# Mutating a minibinder against a bacterial thioesterase

Target, a bacterial thioesterase: MEPYSRIIEVRWADVDANQHLRHSAYSDYATHVRLEWLNEQGFSARKMAELQVFPVIFSDGTEYIKEVRLSDRIRIELEMVGLSADASRYHFRQRFLRGETLCARYELRGAWLNVAERKLGAPPQGMVDAARLLKRADDFEEIPLLQKKDQAPPSDTSTSR

Starting binder: DEEEDLEEIAEAIIRYLAENPDKDKGKLELVFIDIVRDGDGRIRLVFTLRDADGKFVTVTLPF

This is the structural model for those sequences.
């Protein structure tokens, strides 16, 4: 299965004086691809406002591997690296590829905010289904949902030694 | 604990949205929220909104 992806041609407005893609433009391009994916799944900005459900990004980062230059055609992939059981928490990886060459890797961790329920929580079922259908990275791991200390699960790992 | 920090931040975001309904302000629609931690440890909430023409606008608030 191929990951979801979009191609972006690097424009003059997005490069520095050396005609290299600005570091800030990487996150902008990655965000564009995620918003396109959301829109295709029925989660346009208007729809999210109607449902009062929004993505919240807790951290992101970019690894720069090869130069990206003005007029390069960059394929930006979207893979799921982590997902909680209810899909409320997610970890995306987005590779930037020129042909077969890996130029950069963007990673993002976030969660869905449900304003009506006043908590971070599962998005509507359509988004849960869409998130579960994204291609998973080879190093995919389920994100555990930690509970308050007074709700710790019963331990069955008692020391037997 | 990351989960406890996220819950506090979620509550703050919800409180802000309740106190600042964005009705009729150029028809801006919230798209996503970034939680940005500055080098001095301060947290900023960066709200990305979209206008009717599809152009993005950001609003930054201290937490």

All structures and outcomes here are computed rather than measured, with each verdict on binding predicted from a modeled interface score.

1. Problem: Binder Glu2 has no steady target contact, Glu29 forms a salt bridge and hydrogen bond with target Arg46, and Phe32 rests on target Thr31, Leu35, Pro55 and Ile57. What does Glu2→Arg/Glu29→Gln/Phe32→Leu do? Solution: Predicted affinity is about unchanged, so the starting binder remains the parent sequence. Arg2 hydrogen-bonds to the backbone of target Phe58, but Gln29 loses the salt bridge and Leu32 reaches only Leu35 and Pro55. The gain may offset the losses.

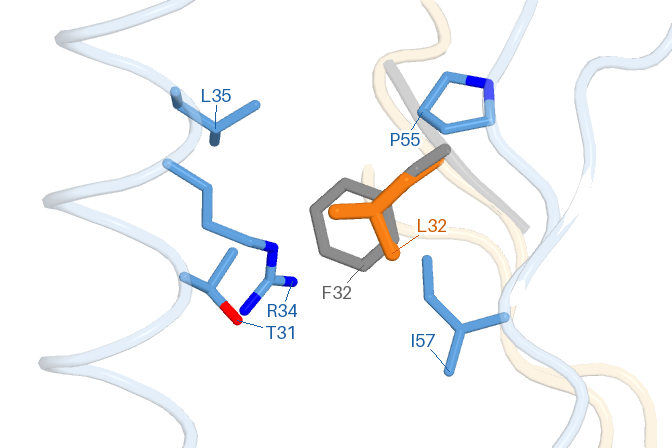
Phe32→Leu, with the old side chain gray, the new one orange, and target Thr31, Leu35, Pro55 and Ile57 blue. Each close-up shows one of several predicted models, with close polar atoms joined by dashes; a bond that most other predictions lack is treated as absent in the text.

2. Problem: Binder Leu17 grazes target Leu113 and Val115, while Glu29 pairs with target Arg46. How does Leu17→Phe/Glu29→Gln fare? Solution: It is far inferior by the score and is dropped. No reliable binding arrangement emerges. Since Gln29 is tolerated in trial 1, the bulky Phe17 is the likelier cause, though it is not tested alone.

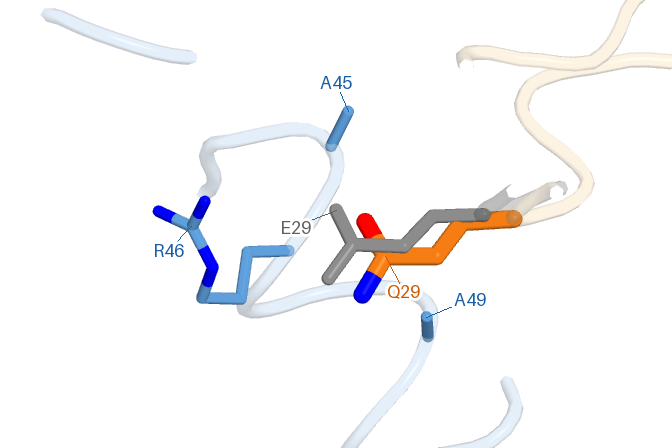
Glu29→Gln beside target Ala45, Arg46 and Ala49.

3. Problem: Binder Glu3 contacts target Arg89 and Leu146, Leu6 touches Phe58, and Ile35 lies along Val56, Ile57 and Phe58. What follows from Glu3→Gln/Leu6→Ser/Ile35→Leu? Solution: The set is expected to reduce affinity greatly, and the parent sequence stays. The binder cannot be placed with confidence. Disturbing two neighbors of Phe58 while removing a charge may be responsible, but the effects cannot be separated.

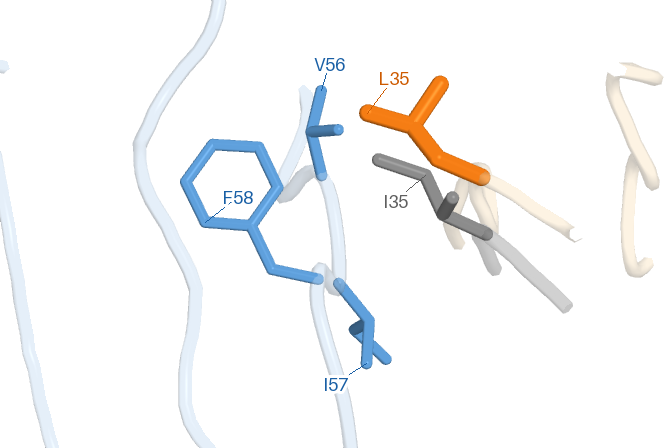
Ile35→Leu with target Val56, Ile57 and Phe58.

4. Problem: In the binder's helix, Ala10 sits against target Leu120, and Ile13 against target Val56 and Leu113. What is the effect of Ala10→Gly/Ile13→Thr? Solution: By the score this pair is far inferior, and it is discarded. Its position on the target is uncertain. Both mutations remove nonpolar surface from a hydrophobic contact, and glycine may also loosen the helix.

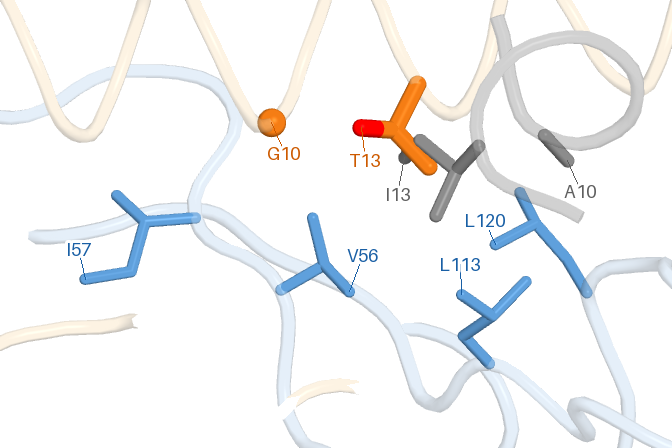
Ala10→Gly/Ile13→Thr near target Val56, Leu113 and Leu120.

5. Problem: What happens with Ile13→Ser alone, at the binder position covering target Val56 and Leu113? Solution: A large reduction in affinity is expected, so Ile13 stays. The model finds no dependable complex. A small polar side chain probably cannot cover this hydrophobic patch, which could also account for trial 4.

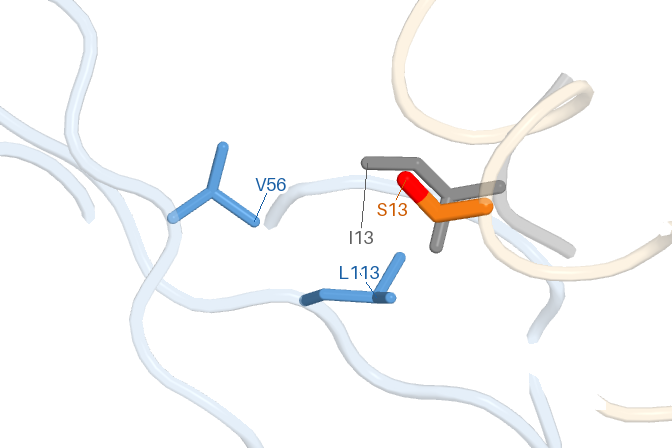
Ile13→Ser facing target Val56 and Leu113.

6. Problem: Binder Ile35 touches target Val56 and Phe58 and shares a backbone hydrogen bond with Ile57. What does Ile35→Val change? Solution: The variant is about level by the score and is not adopted. Val35 keeps the backbone bond and the Phe58 contact but gives up Val56, which appears dispensable for this position.

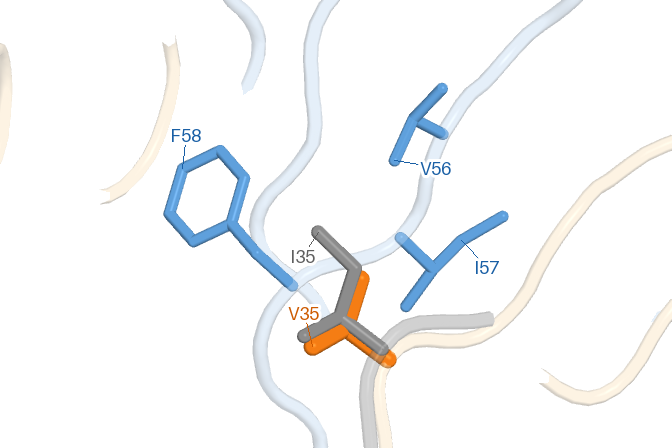
Ile35→Val alongside target Val56, Ile57 and Phe58.

7. Problem: Binder Leu6 leans on target Phe58, and Ile14 on target Leu113 and Arg118. How does Leu6→Glu/Ile14→Leu compare? Solution: It is expected to enhance affinity and becomes the parent sequence. Glu6 still touches Phe58 and adds a salt bridge to target Arg89, Leu14 adds target Val115, and binder Ile9 now meets Phe58. Charge pairing and wider packing may both contribute.

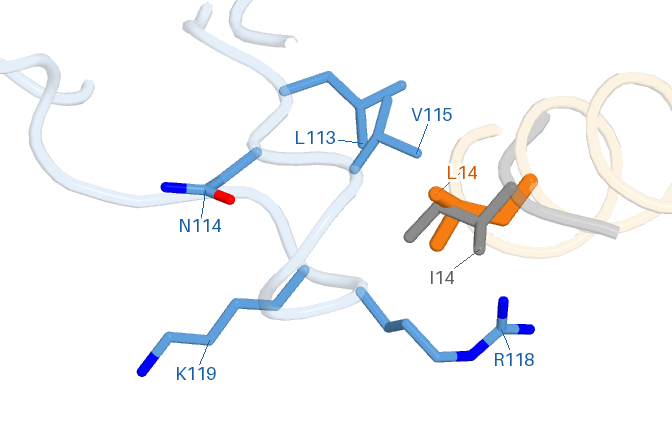
Ile14→Leu among target Leu113, Val115 and Arg118.

8. Problem: Binder Ile35 lies along target Val56 to Phe58. What does Ile35→Val do in the new parent sequence? Solution: This time it is superior by the score and is carried forward. Val35 keeps its backbone bond and nestles against both Ile57 and Phe58. The altered helix may let the shorter side chain seat differently, so a mutation's value can depend on its surroundings.

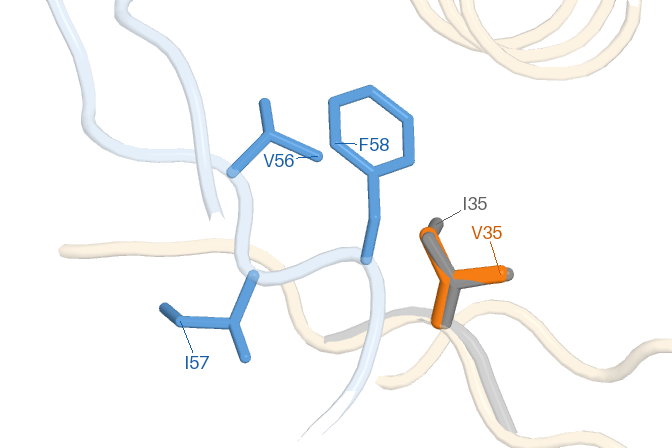
Ile35→Val next to target Val56, Ile57 and Phe58.

9. Problem: Binder Glu6 and Glu7 both form salt bridges with target Arg89, Glu6 also touches Phe58, and Ala10 meets Leu120. What comes of Glu6→Phe/Glu7→Tyr/Ala10→Leu? Solution: Expected affinity falls sharply, and the set is rejected. No trustworthy placement is found. Losing both acidic partners of Arg89 could be the cause, as could crowding at position 10.

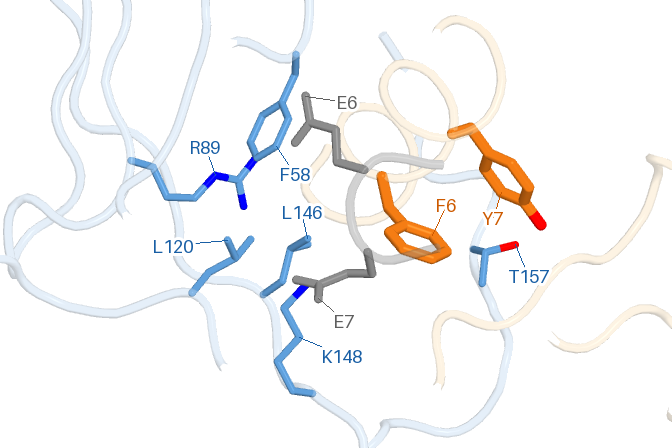
Glu6→Phe/Glu7→Tyr near target Phe58, Arg89 and Leu120.

10. Problem: Binder Leu14 fits against target Leu113, Val115 and Arg118. How does Leu14→Trp perform? Solution: Tryptophan is inferior by the score, so leucine stays. Trp14 retains Val115 and Arg118 and hydrogen-bonds to the Val115 backbone, but loses Leu113. That hydrophobic contact, which isoleucine and leucine both make, seems worth more than the added bond.

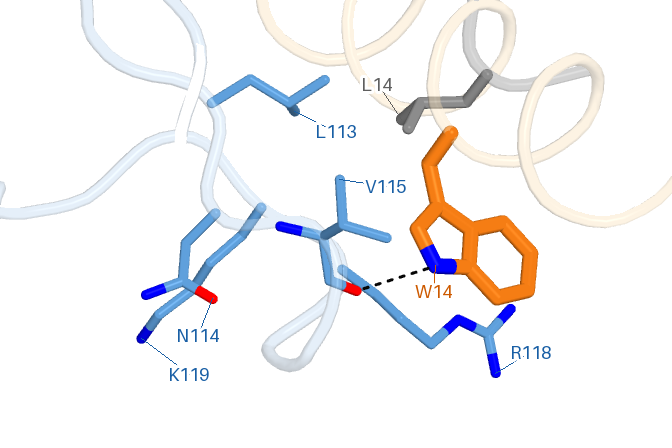
Leu14→Trp with target Leu113, Val115 and Arg118.

11. Problem: Binder Leu17 only brushes target Val115, while Ile33 touches Val56 and makes backbone hydrogen bonds with Pro55 and Ile57. What results from Leu17→Met/Ile33→Val? Solution: Little change in affinity is expected, and the parent sequence stands. Met17 settles on target Phe54 and Val115, whereas Val33 keeps the backbone bonds but loses Val56. Binder Arg50 also comes near the like-charged target Arg46. These effects plausibly cancel.

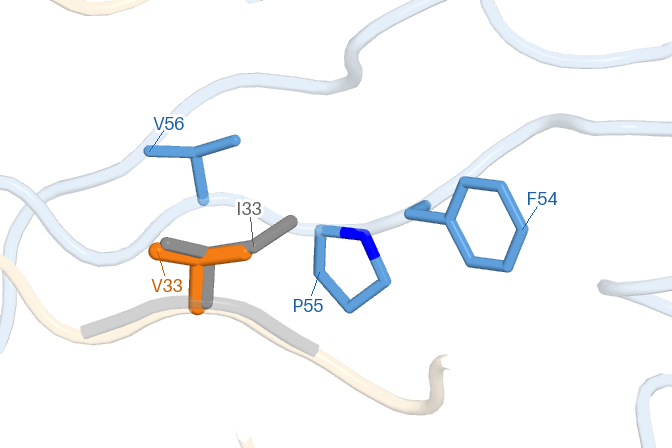
Ile33→Val beside target Phe54, Pro55 and Val56.

12. Problem: Binder Leu17 lies at the edge of target Val115, and Leu30 rests on target Phe54. What does Leu17→Asp/Leu30→Glu do? Solution: The pair is expected to reduce affinity severely and is set aside. The bound geometry is unresolved, but carboxylates are probably costly to bury beside these nonpolar residues.

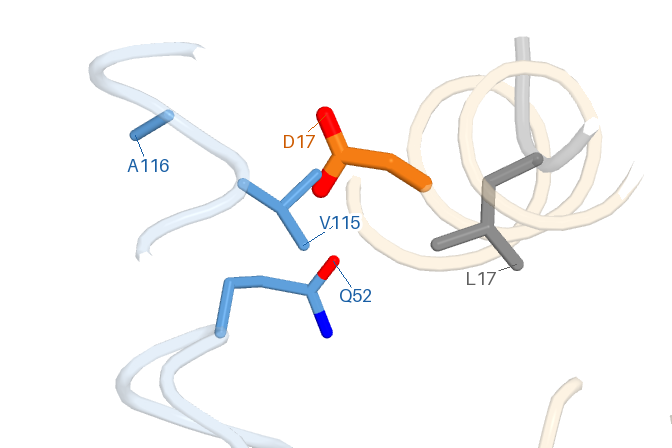
Leu17→Asp, overlaid on the parent's pose, near target Gln52, Val115 and Ala116.

13. Problem: Binder Glu3 touches target Leu146, and Arg50 skims target Ala45. Does Glu3→Gly/Arg50→Lys matter? Solution: By the score it makes little difference, and neither mutation is kept. Gly3 has no lasting contact, and Lys50 stays marginal at Ala45. The Leu146 contact therefore seems to contribute little.

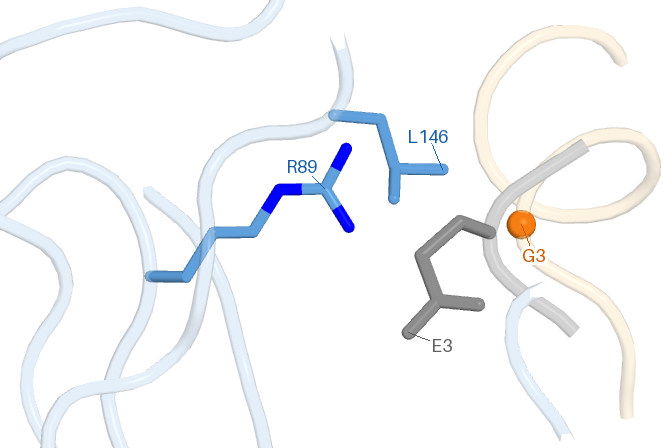
Glu3→Gly with target Arg89 and Leu146.

14. Problem: Binder Glu11 has no regular partner on the target, while Val31 contacts target Leu35 and Ala45. How does Glu11→Asp/Val31→Met fare? Solution: Predicted affinity holds about steady, leaving the parent sequence in place. Asp11 remains unengaged and Met31 reaches the same two residues, suggesting that position 31 accepts nonpolar side chains of different lengths.

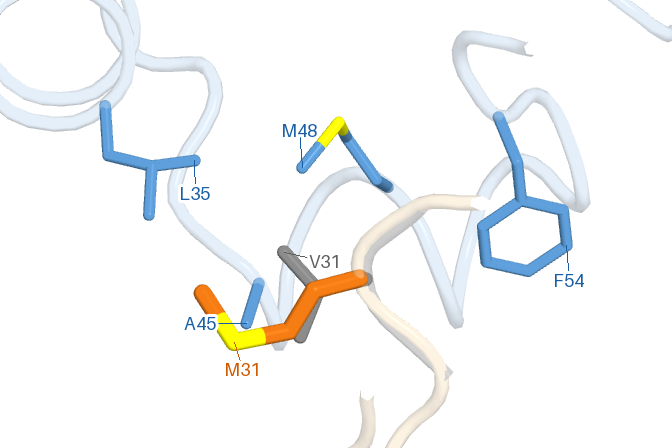
Val31→Met near target Leu35, Ala45, Met48 and Phe54.

15. Problem: Binder Ile13 covers target Val56 and Leu113, Leu30 meets Phe54, and Asp34 lightly touches Ile57. What follows from Ile13→Tyr/Leu30→Glu/Asp34→Val? Solution: The variant is far inferior by the score and is not retained. It has no convincing placement. Tyrosine may be too large for its site, and Glu30 also features in trial 12, but neither is isolated as the cause.

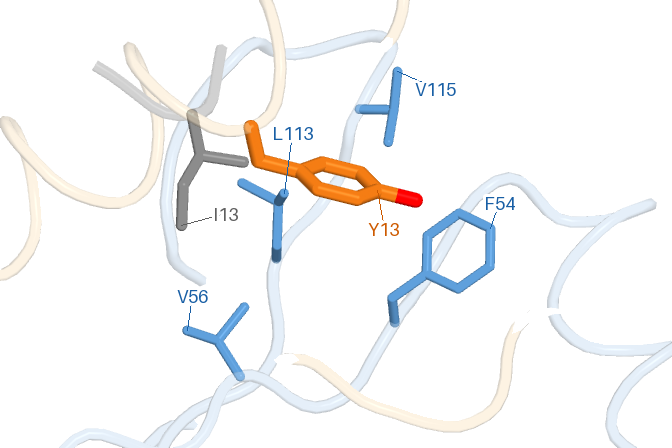
Ile13→Tyr among target Phe54, Val56, Leu113 and Val115.

16. Problem: Binder Asp24, in a loop, makes no steady contact, while Glu29 now touches target Ala49, and Val31 touches Leu35 and Ala45. What is the effect of Asp24→Val/Glu29→Leu/Val31→Leu? Solution: Enhanced affinity is expected, and all three enter the parent sequence. Val24 reaches target Gln52 and Phe54, and binder Lys25 joins it on Gln52. Leu29 lies against target Ala45 and Arg46, while Leu31 keeps only Ala45. Broader nonpolar coverage probably helps, though the credit belongs to the set.

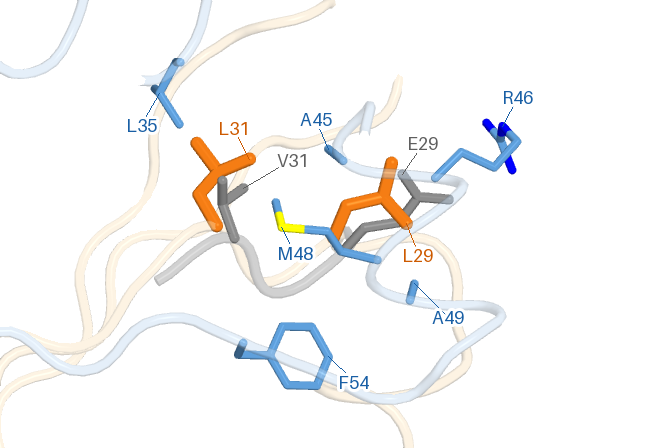
Glu29→Leu/Val31→Leu beside target Leu35, Ala45, Arg46 and Ala49.

17. Problem: Binder Ile33 sits on target Val56, its backbone paired with Pro55 and Ile57. How does Ile33→Met compare? Solution: This mutation is expected to reduce affinity greatly, so Ile33 stays. Met33 keeps those interactions and adds target Phe54 and Leu113, yet binder Phe32 and Val35 both lose their packing against Ile57. A β-branched side chain, like isoleucine or the valine of trial 11, may hold the strand in a better shape.

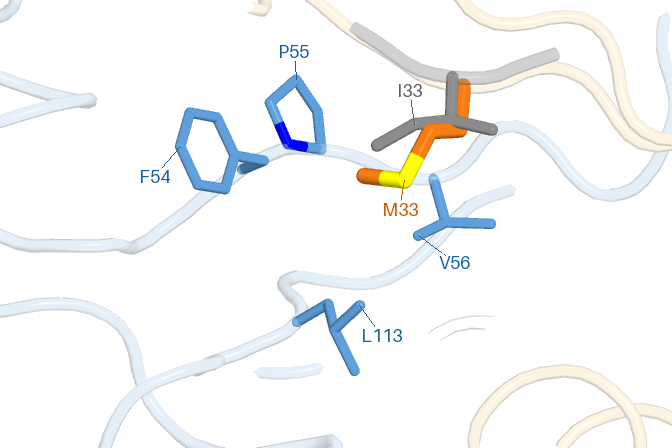
Ile33→Met with target Phe54, Pro55, Val56 and Leu113.

18. Problem: Binder Glu7 forms a salt bridge with target Arg89, and binder Lys55 has no persistent contact. What does Glu7→Asp/Lys55→Arg change? Solution: The variant is comparable by the score and is not adopted. Neither new residue engages the target steadily. The lost bridge seems expendable, perhaps because binder Glu6 can still pair with Arg89.

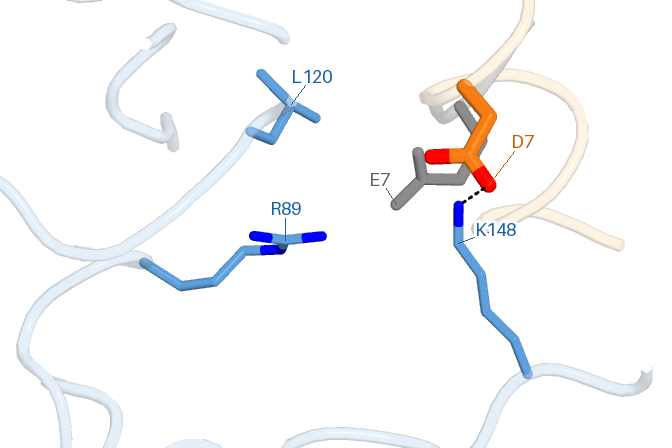
Glu7→Asp near target Arg89, Leu120 and Lys148.

19. Problem: Binder Ala18, in the helix, has no steady target contact. What comes of Ala18→Asp? Solution: Affinity is expected to stay much the same, and the parent sequence is kept. Asp18 forms a salt bridge with target Arg118, and binder Glu3 gains one with Arg89, while Val24 loses target Gln52. Such bridges may add little where water competes for the charges.

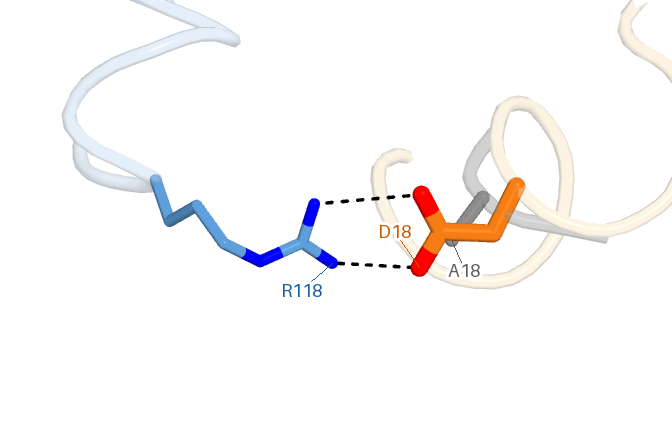
Ala18→Asp beside target Arg118.

The best design comes from trial 16. It carries Leu6→Glu/Ile14→Leu/Asp24→Val/Glu29→Leu/Val31→Leu/Ile35→Val, is far superior to the start by the score, and has a confidently predicted interface.

Final binder: DEEEDEEEIAEAILRYLAENPDKVKGKLLLLFIDVVRDGDGRIRLVFTLRDADGKFVTVTLPF

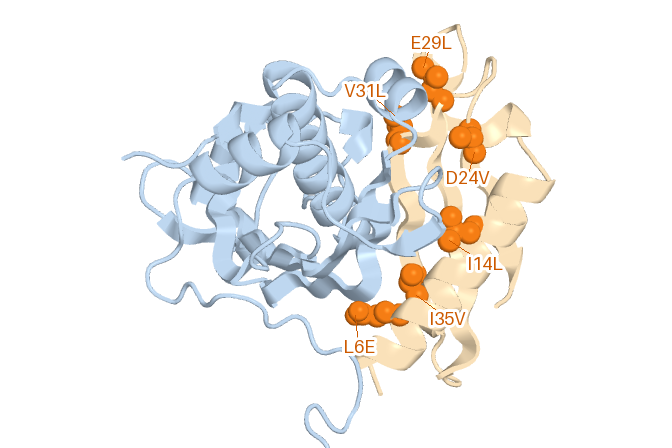
The whole final complex, with the target pale blue, the binder pale orange, and side chains that differ from the start as orange spheres.

Against this target, the predictions favor a binder strand that pairs its backbone with target Pro55 and Ile57 through positions 33 and 35. They favor β-branched side chains there, isoleucine and valine respectively, with Phe32 spanning target Thr31, Leu35, Pro55 and Ile57. Nearby, Val24 and leucines at 29 to 31 together give nonpolar cover to target Ala45, Arg46, Gln52 and Phe54.

On the binder helix, the predictions favor Ile13 over target Val56 and Leu113, and a medium aliphatic residue at 14 that also reaches Leu113. The best design keeps a small Ala10 against target Leu120 and uses Glu6 to serve both Phe58 and Arg89. Further salt bridges bring little predicted benefit.

The clearest things to avoid in the binder are serine at 13, methionine at 33 and, less severely, tryptophan at 14. Acids at 17 and 30, phenylalanine at 17, and glycine or leucine at 10 are also suspect, though they appear only in combinations. Overall, the predictions favor extending hydrophobic contact while leaving the central strand and helix packing intact.